Interviewer: The target is glutathione peroxidase from a Gammaproteobacteria bacterium.

Target sequence: MEPNIYSINFQDSKEAEKNLEEYKGKYILIVNVASKCGLTPQYKGLKQIQDSYEKDLQVIGFPCNQFMGQEPGTDEEIQTFCKTKYDVNFPVMKKIEVNGSNTHPLYEYLKSEKTGILTEAIKWNFTKFLVDRDGNVIKRYSPQTEPSEIEEELKDIIE

Starting minibinder sequence: MLERLFELLQKMASGDYTDEYKEEYIELYKQIKDPKERQEVIELLEEYMIYLKDNPKAYDIIARVKEKLEQQ

Here is the predicted structure of the unmutated complex.
Amino acid sequence: MEPNIYSINFQDSKEAEKNLEEYKGKYILIVNVASKCGLTPQYKGLKQIQDSYEKDLQVIGFPCNQFMGQEPGTDEEIQTFCKTKYDVNFPVMKKIEVNGSNTHPLYEYLKSEKTGILTEAIKWNFTKFLVDRDGNVIKRYSPQTEPSEIEEELKDIIE
Amino acid sequence: MLERLFELLQKMASGDYTDEYKEEYIELYKQIKDPKERQEVIELLEEYMIYLKDNPKAYDIIARVKEKLEQQ
């Protein structure tokens, strides 16, 4: 059997095993995130997307410290930051690596399904992948693509 | 090669900068023949300058590399 995105395991912030099976039938917006980045205010727009599409889409964040060390905290500190600063209403998982020899299998899969400009590597914090209701990776968004731009596209994709 | 370009960009942006990394980056860029790929390398540097606007040292390093590529 060829692997699919739903069979790939990852951990939540308390190291419990998770996968995307609970979100089958929804779109999924997967984002690598950081607390100390100039793009961190994008959490506001990601929350807005989650609010607008609660039935049809799930946003999921994966903290990553590989870009300028901008996510240095523990998973507990990251959870606290997300709740207190941005009132984040979507799951933020255990911190992972998205590039290099220790790339998490989920990100190896995502990168192989949708490459960026020049390379498949994740280029910065707040790179986004859109997964359709059947588990196909259908879009990759650059870090500078604002969540509001994505939300406008979602109107055509979902609605 | 394109993977090495990205790796060098990460090193220079993070402060693990040497003149050898800059020179290697420039040499790899010279080997790119496709005008679209060459433009995409320039655009990647411009994106990094946006990401690094609050880090003047890293910003200046990337800006100087971009300027050098534009002379190629």
């Amino acid at each position: 059997m060829e692997p699919n995105i739903y069979s790939i395991n990852f951990q939540d912030s308390k190291e419990a095993e998770k996968n995307l099976e609970e979100y089958k039938g929804k779109y999924i917006l997967i984002v690598n995130v950081a607390s100390k980045c100039g793009l961190t205010p994008q959490y506001k727009g990601l929350k807005q997307i989650q609010d607008s599409y609660e039935k049809d889409l799930q946003v999921i964040g994966f903290p990553c410290n590989q870009f300028m060390g901008q996510e240095p905290g523990t998973d507990e500190e990251i959870q606290t930051f997300c709740k207190t600063k941005y009132d984040v209403n979507f799951p933020v998982m255990k911190k992972i690596e998205v590039n290099g020899s220790n790339t998490h299998p989920l990100y190896e899969y995502l990168k192989s399904e949708k490459t960026g400009i020049l390379t498949e590597a994740i280029k910065w914090n707040f790179t986004k992948f859109l997964v359709d209701r059947d588990g196909n990776v259908i879009k990759r968004y650059s870090p500078q693509t604002e969540p509001s731009e994505i939300e406008e596209e979602l109107k055509d994709i979902i609605e | 090669m394109l993977e090495r370009l990205f790796e060098l960009l990460q090193k220079m942006a993070s402060g693990d900068y040497t003149d050898e990394y800059k020179e290697e980056y420039i040499e790899l860029y010279k080997q790119i023949k496709d005008p679209k790929e060459r433009q995409e390398v320039i655009e990647l540097l411009e994106e990094y300058m946006i990401y690094l606007k609050d880090n003047p040292k890293a910003y200046d390093i990337i800006a100087r590399v971009k300027e050098k590529l534009e002379q190629q």

Designer: All the structures and outcomes here are computed predictions, and none has been confirmed by experiment.

Interviewer: The first variant makes the binder mutations E3A, E37W, E47T and L52V. Beforehand, E3 has no stable contact, E37 grazes target L118, E47 rests on target Q144, and L52 lies against target M68 and W124. Is this harmful or helpful to the complex?

Designer: Harmful, by prediction, so the starting design remains the template, the best so far on which each variant is built. The variant has no reliable placement on the target. Valine may reach less of the nonpolar surface than leucine does, but the four effects can't be separated.

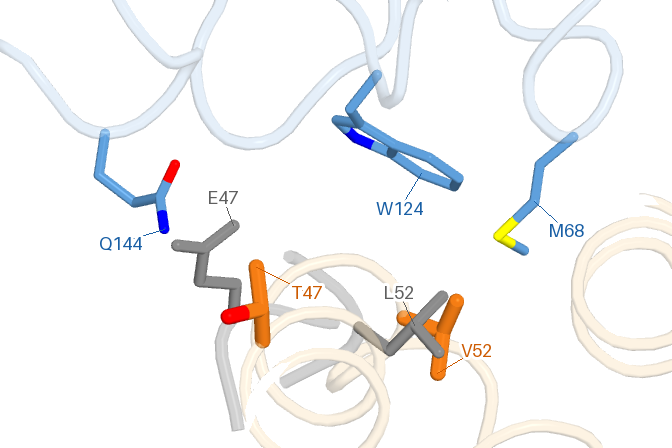
L52V and E47T near target M68, W124 and Q144, with old side chains gray, new ones orange and target residues blue. Each close-up shows one of several predicted models, with close polar atoms joined by dashes; the description keeps to bonds found in a majority of the models.

Interviewer: Next come S14T, E47P and Y48L. Binder S14 brushes target M68, and E47 meets target Q144. Y48 sits against target K123 and W124 and hydrogen bonds to that lysine's backbone. True or false: binding changes very little.

Designer: False; predicted binding deteriorates sharply, and the bound arrangement is uncertain. Proline probably disrupts the binder's third helix, and leucine has no hydroxyl to make the tyrosine's hydrogen bond.

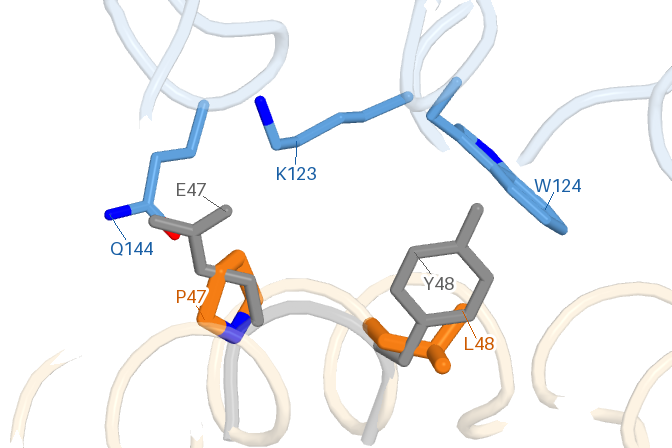
Y48L and E47P overlaid on the template's pose, with target K123, W124 and Q144.

Interviewer: Take Q10Y, A13M, E47Q and Y51E. In the binder's first helix, Q10 skims target F67 and K123, and A13 skims target M68. In the third, E47 contacts target Q144, and Y51 covers target L39, W124 and P143. Is this bad news for binding?

Designer: Yes, modelled binding suffers badly, with no dependable pose to inspect. One plausible cost is placing glutamate's charge against the nonpolar patch that Y51 covers.

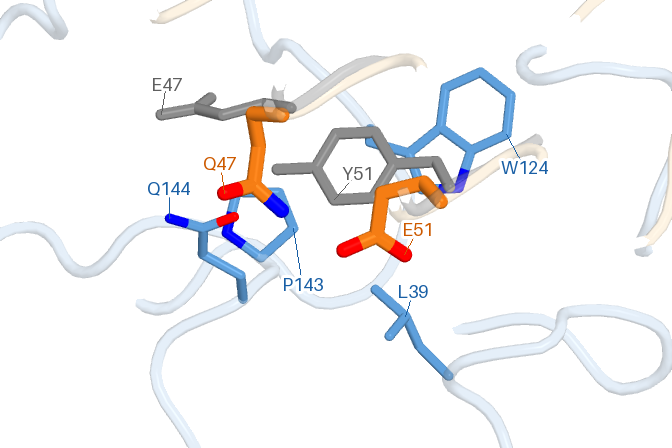
Y51E and E47Q overlaid on the template's pose, with target L39, W124, P143 and Q144.

Interviewer: Binder I50, in the third helix, only just reaches target Q144. How does I50R alone alter the interaction?

Designer: The predicted interaction is diminished. The arginine's contacts can't be assigned reliably, and the isoleucine's faint contact doesn't explain the loss.

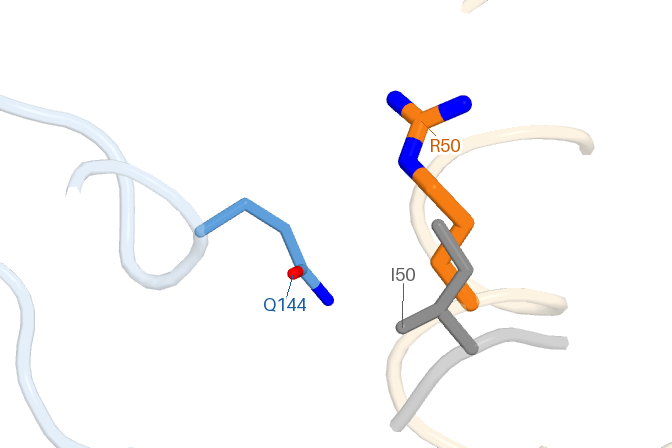
I50R beside target Q144.

Interviewer: Now F6H, E40W, V41N and E47D. Binder F6, in the first helix, lies on target T119, A121 and K123. E40 touches target I117 and L118, V41 shares that leucine, and E47 meets target Q144. Does this set impair binding?

Designer: Yes, computed binding is severely impaired, and no clear docking emerges. Polar asparagine may suit target L118 poorly, and tryptophan may crowd the same loop, though no single mutation can be blamed.

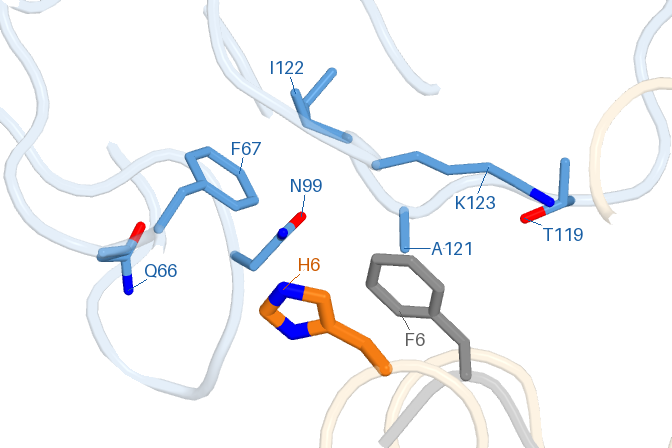
F6H among target residues including T119, A121 and K123.

Interviewer: Consider E40L, L44N and Y51R, all in the third helix. E40 leans on target I117 and L118, L44 on target L118 and K123, and Y51 on target L39, W124 and P143. Where does this variant stand relative to the template?

Designer: Far behind in predicted binding, with its position on the target unresolved. The binder trades two largely nonpolar contact residues for a polar one and a charged one, which probably match these greasy surfaces less well.

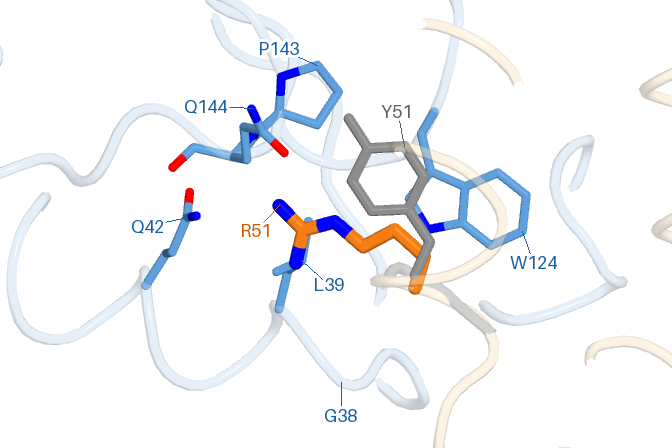
Y51R overlaid on the template's pose, near target L39, W124 and P143.

Interviewer: F6Y adds a hydroxyl to the binder ring that contacts target T119, A121 and K123. Is that harmful or helpful?

Designer: Harmful, according to the prediction, which gives no trustworthy pose. Tyrosine keeps all the ring's bulk and lengthens it, so the hydroxyl may land where it has neither room nor a partner.

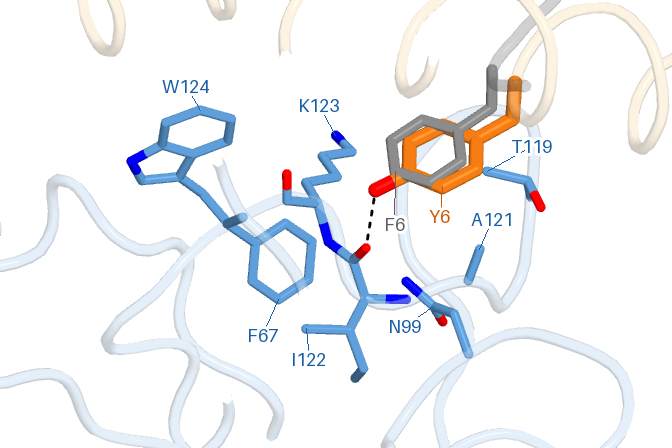
F6Y with nearby target residues including T119, A121 and K123.

Interviewer: Next are S14D, L44M and Y48F. Binder S14 grazes target M68, L44 contacts target L118 and K123, and Y48 lies on target K123 and W124 while making its backbone hydrogen bond. True or false: binding hardly changes.

Designer: False; computed binding deteriorates, and the new contacts are uncertain. Phenylalanine keeps the ring but cannot hydrogen bond to the backbone of target K123. That is a likely cost, although the other two mutations may contribute.

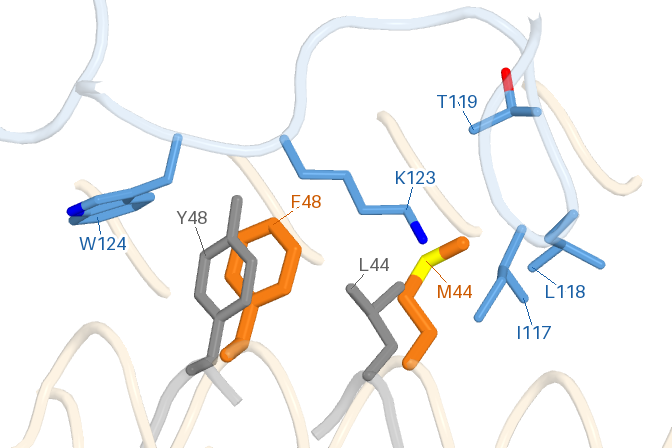
Y48F and L44M near target L118, K123 and W124.

Interviewer: Binder L52, late in the third helix, nestles against target M68 and W124. Is L52K bad news for binding?

Designer: Yes, predicted binding suffers greatly, and the binder finds no convincing placement. This mutation stands alone, so the loss belongs to it. Methionine and tryptophan offer a nonpolar surface, where lysine's charge would probably lose water without gaining a partner.

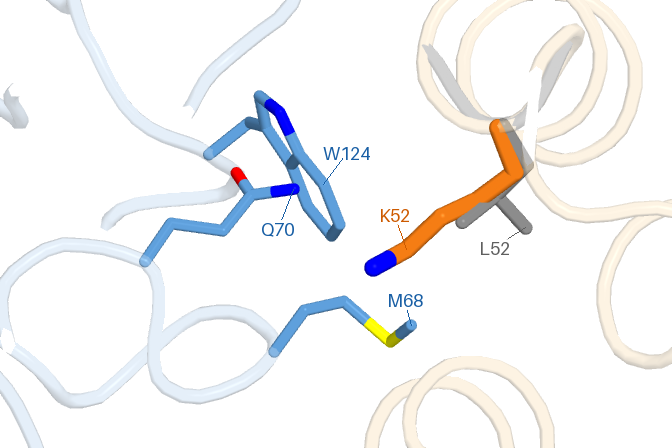
L52K overlaid on the template's pose, with target M68, Q70 and W124.

Interviewer: Now F6Y, E37L, I50V and L52G. Binder F6 contacts target T119, A121 and K123, and L52 contacts target M68 and W124. E37 and I50 lightly touch target L118 and Q144, respectively. How is the interaction altered?

Designer: The modelled interaction is greatly diminished, with no reliable structure for the complex. F6Y is already unfavorable alone. Glycine removes the leucine side chain altogether and tends to loosen helices, which may deepen the loss.

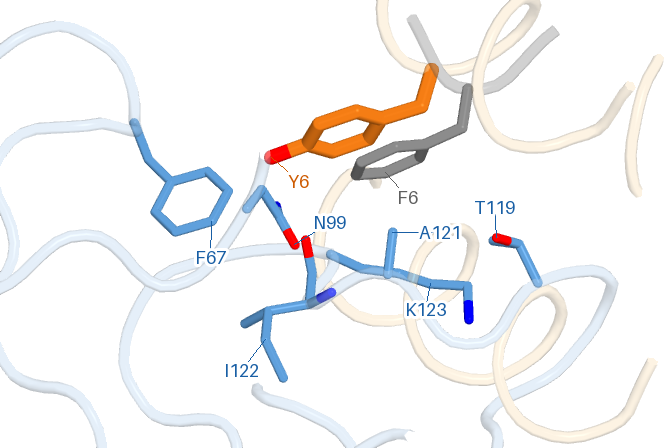
F6Y overlaid on the template's pose, near target T119, A121 and K123.

Interviewer: The template is still the starting design, with F6 against target T119, A121 and K123. Does F6D impair binding?

Designer: No, it improves predicted binding, and F6D joins the template. The aspartate touches and hydrogen bonds to target T119 and forms a salt bridge with target K123. Elsewhere, binder Q10 gains a hydrogen bond to that lysine's backbone, and binder L44 picks up target I117. A short, negative side chain seems to complement the hydroxyl and positive charge here better than a ring does.

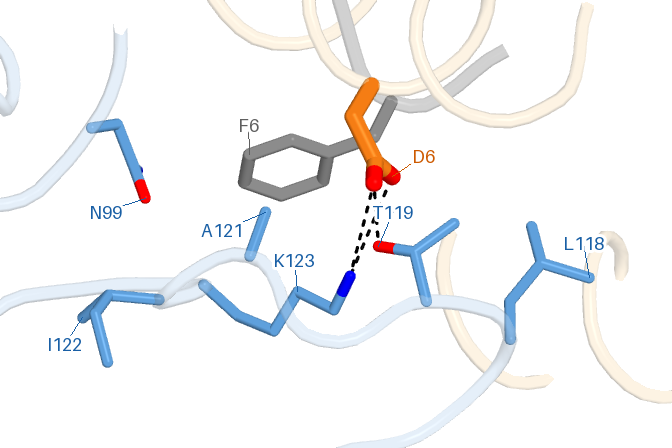
F6D with surrounding target residues including T119, A121 and K123.

Interviewer: On that template come E23K, E47M, Y51V and N55E. E23, in the second helix, has no lasting target contact. E47 now only brushes target I117 and Q144, Y51 rests on target W124 and P143, and loop residue N55 touches target M68. Where does this variant stand?

Designer: Ahead of the template in predicted binding, so all four are carried forward. Binder M47 lies against target K123, P143 and Q144, and V51 against target L39 and W124. E55 keeps the contact with target M68, while K23 has no steady partner. Flexible methionine may fill space that glutamate used poorly, and valine keeps its site nonpolar, but the gain belongs to the group.

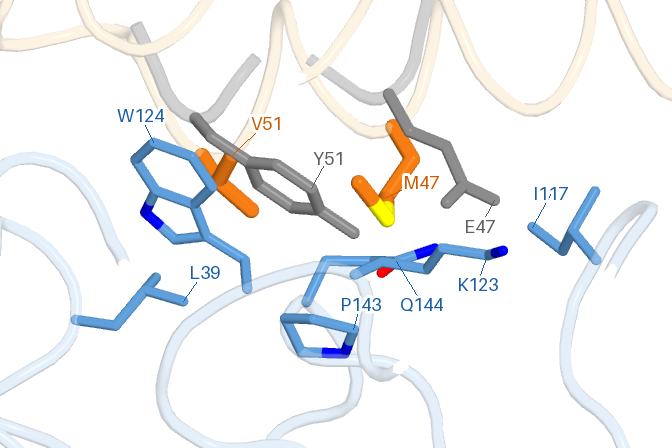
Y51V and E47M near target L39, K123, W124, P143 and Q144.

Interviewer: Binder L44 now sits against target I117 and K123. Is L44W harmful or helpful to the complex?

Designer: Very harmful in the prediction, so leucine stays. Tryptophan keeps both partners and adds target L118, which binder E40 also gains. Those contacts don't explain the loss. The large ring may strain the fit against this loop, and touching more residues need not mean fitting better.

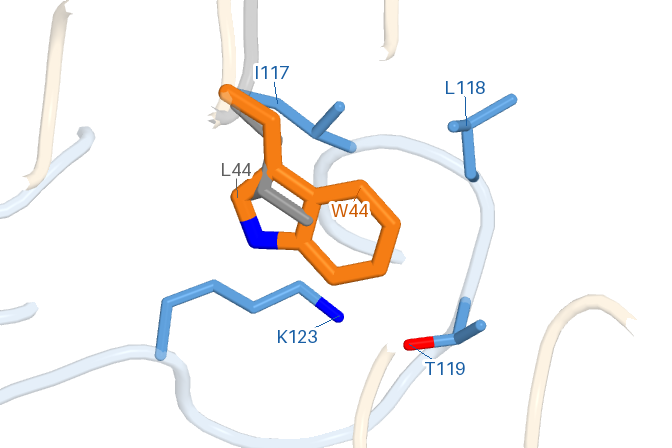
L44W beside target I117, L118, T119 and K123.

Interviewer: Take Q10M, L45H and I50R. In this template, Q10 touches target F67 and hydrogen bonds to the backbone of target I122. L45 has no consistent contact, and I50 rests on target Q144. True or false: binding changes very little.

Designer: False; computed binding improves, and all three enter the template. Binder M10 gives up the hydrogen bond and lies against target F67 and K123. R50 stays on target Q144, and H45 makes no regular contact. Methionine plausibly suits the aromatic ring and the lysine's hydrocarbon stem, but its effect isn't isolated. I50R alone was unfavorable in the starting design, so either its setting matters or its companions outweigh it.

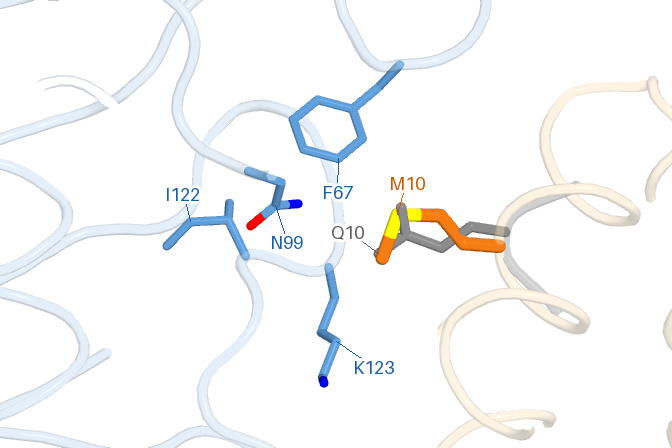
Q10M with target F67, N99, I122 and K123.

Interviewer: Next are D6S, E40R, R50H and E55D. Binder D6 has its hydrogen bond to target T119 and salt bridge to target K123. E40 touches target L118, and R50 target Q144. E55 contacts target M68 and now hydrogen bonds to target Q70. Is this bad news for binding?

Designer: Yes, predicted binding suffers heavily, and the template is kept. With no settled pose, the reasons are inferred: serine cannot form the salt bridge, and the shorter aspartate at binder position 55 may fall short of target Q70.

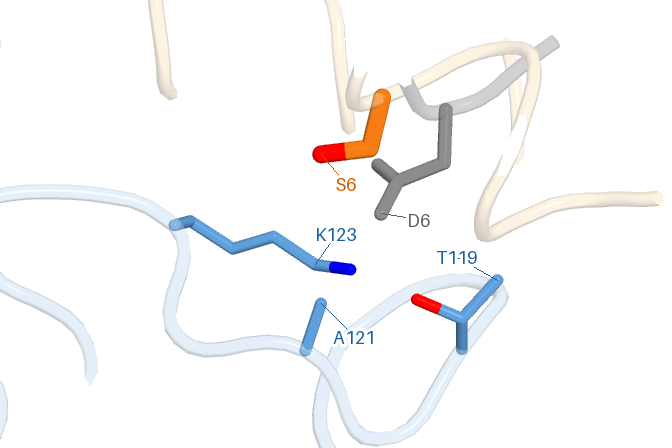
D6S overlaid on the template's pose, with target T119, A121 and K123.

Interviewer: Binder L5, in the first helix, makes only glancing contact with target L118. How does L5W alter the interaction?

Designer: The computed interaction is much diminished, so L5 stays. Tryptophan does settle against target L118, but binder L2 loses its contact there, and binder M10 loses target F67. The added bulk may shift the first helix, gaining one contact at its neighbors' expense.

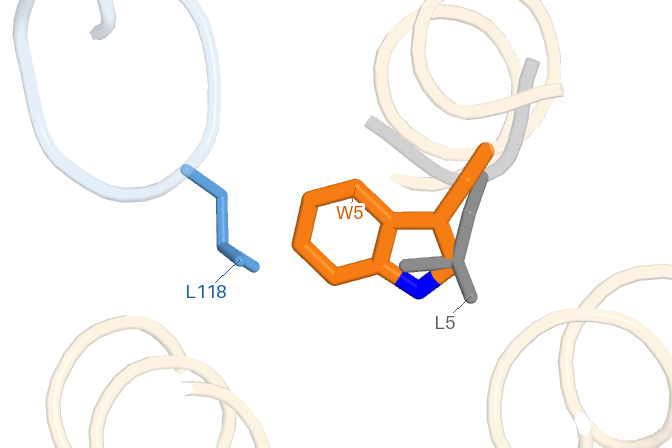
L5W beside target L118.

Interviewer: Consider E40N, L44Y and M47E. Binder E40 contacts target L118, L44 contacts target I117 and K123, and M47 lies on target K123 and P143. Does this combination impair binding?

Designer: Yes, modelled binding is strongly impaired, and the variant can't be placed with confidence. Tyrosine may be too bulky at binder position 44, as tryptophan seems to be, and glutamate may forfeit methionine's nonpolar contacts. None of the three is kept.

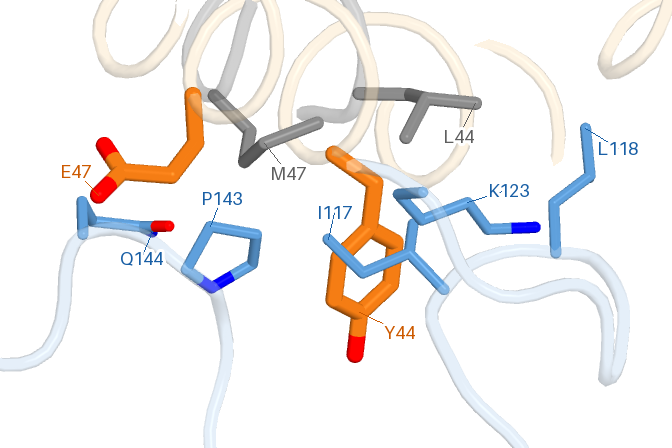
L44Y and M47E overlaid on the template's pose, near target I117, K123 and P143.

Interviewer: Which design is best overall?

Designer: The one carrying F6D, Q10M, E23K, L45H, E47M, I50R, Y51V and N55E. Its predicted binding is far better than the starting design's, and its interface is modelled with confidence.

Final sequence: MLERLDELLMKMASGDYTDEYKKEYIELYKQIKDPKERQEVIELHEMYMRVLKDEPKAYDIIARVKEKLEQQ

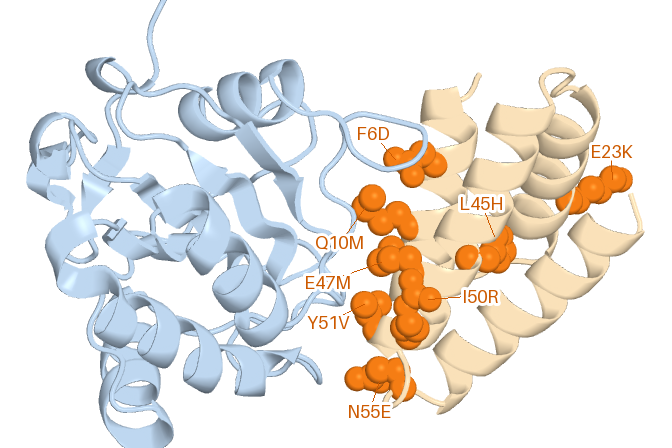
The whole final complex, with the target pale blue, the binder pale orange and side chains that differ from the start as orange spheres.

Interviewer: What does this target want from a binder?

Designer: The predictions favor two helices covering a site made mostly of loops, with nonpolar contacts and a few well-placed polar ones. The clearest preference is aspartate at binder position 6, pairing with target T119 and K123. Binder Y48 contributes a ring against target W124 and a hydrogen bond to the backbone of target K123, while binder E55 reaches target M68 and Q70.

Around them, the predictions favor nonpolar side chains of modest size: binder L2 and V41 on target L118, L44 on target I117 and K123, M10 on target F67, M47 on target P143, and V51 and L52 around target W124. Support for several of these comes only from contacts or grouped mutations.

They disfavor tryptophan at binder positions 5 and 44, tyrosine at 6 and lysine at 52. Less directly, they argue against charge at 51, a smaller residue at 52, replacing Y48, and proline or glycine in the third helix.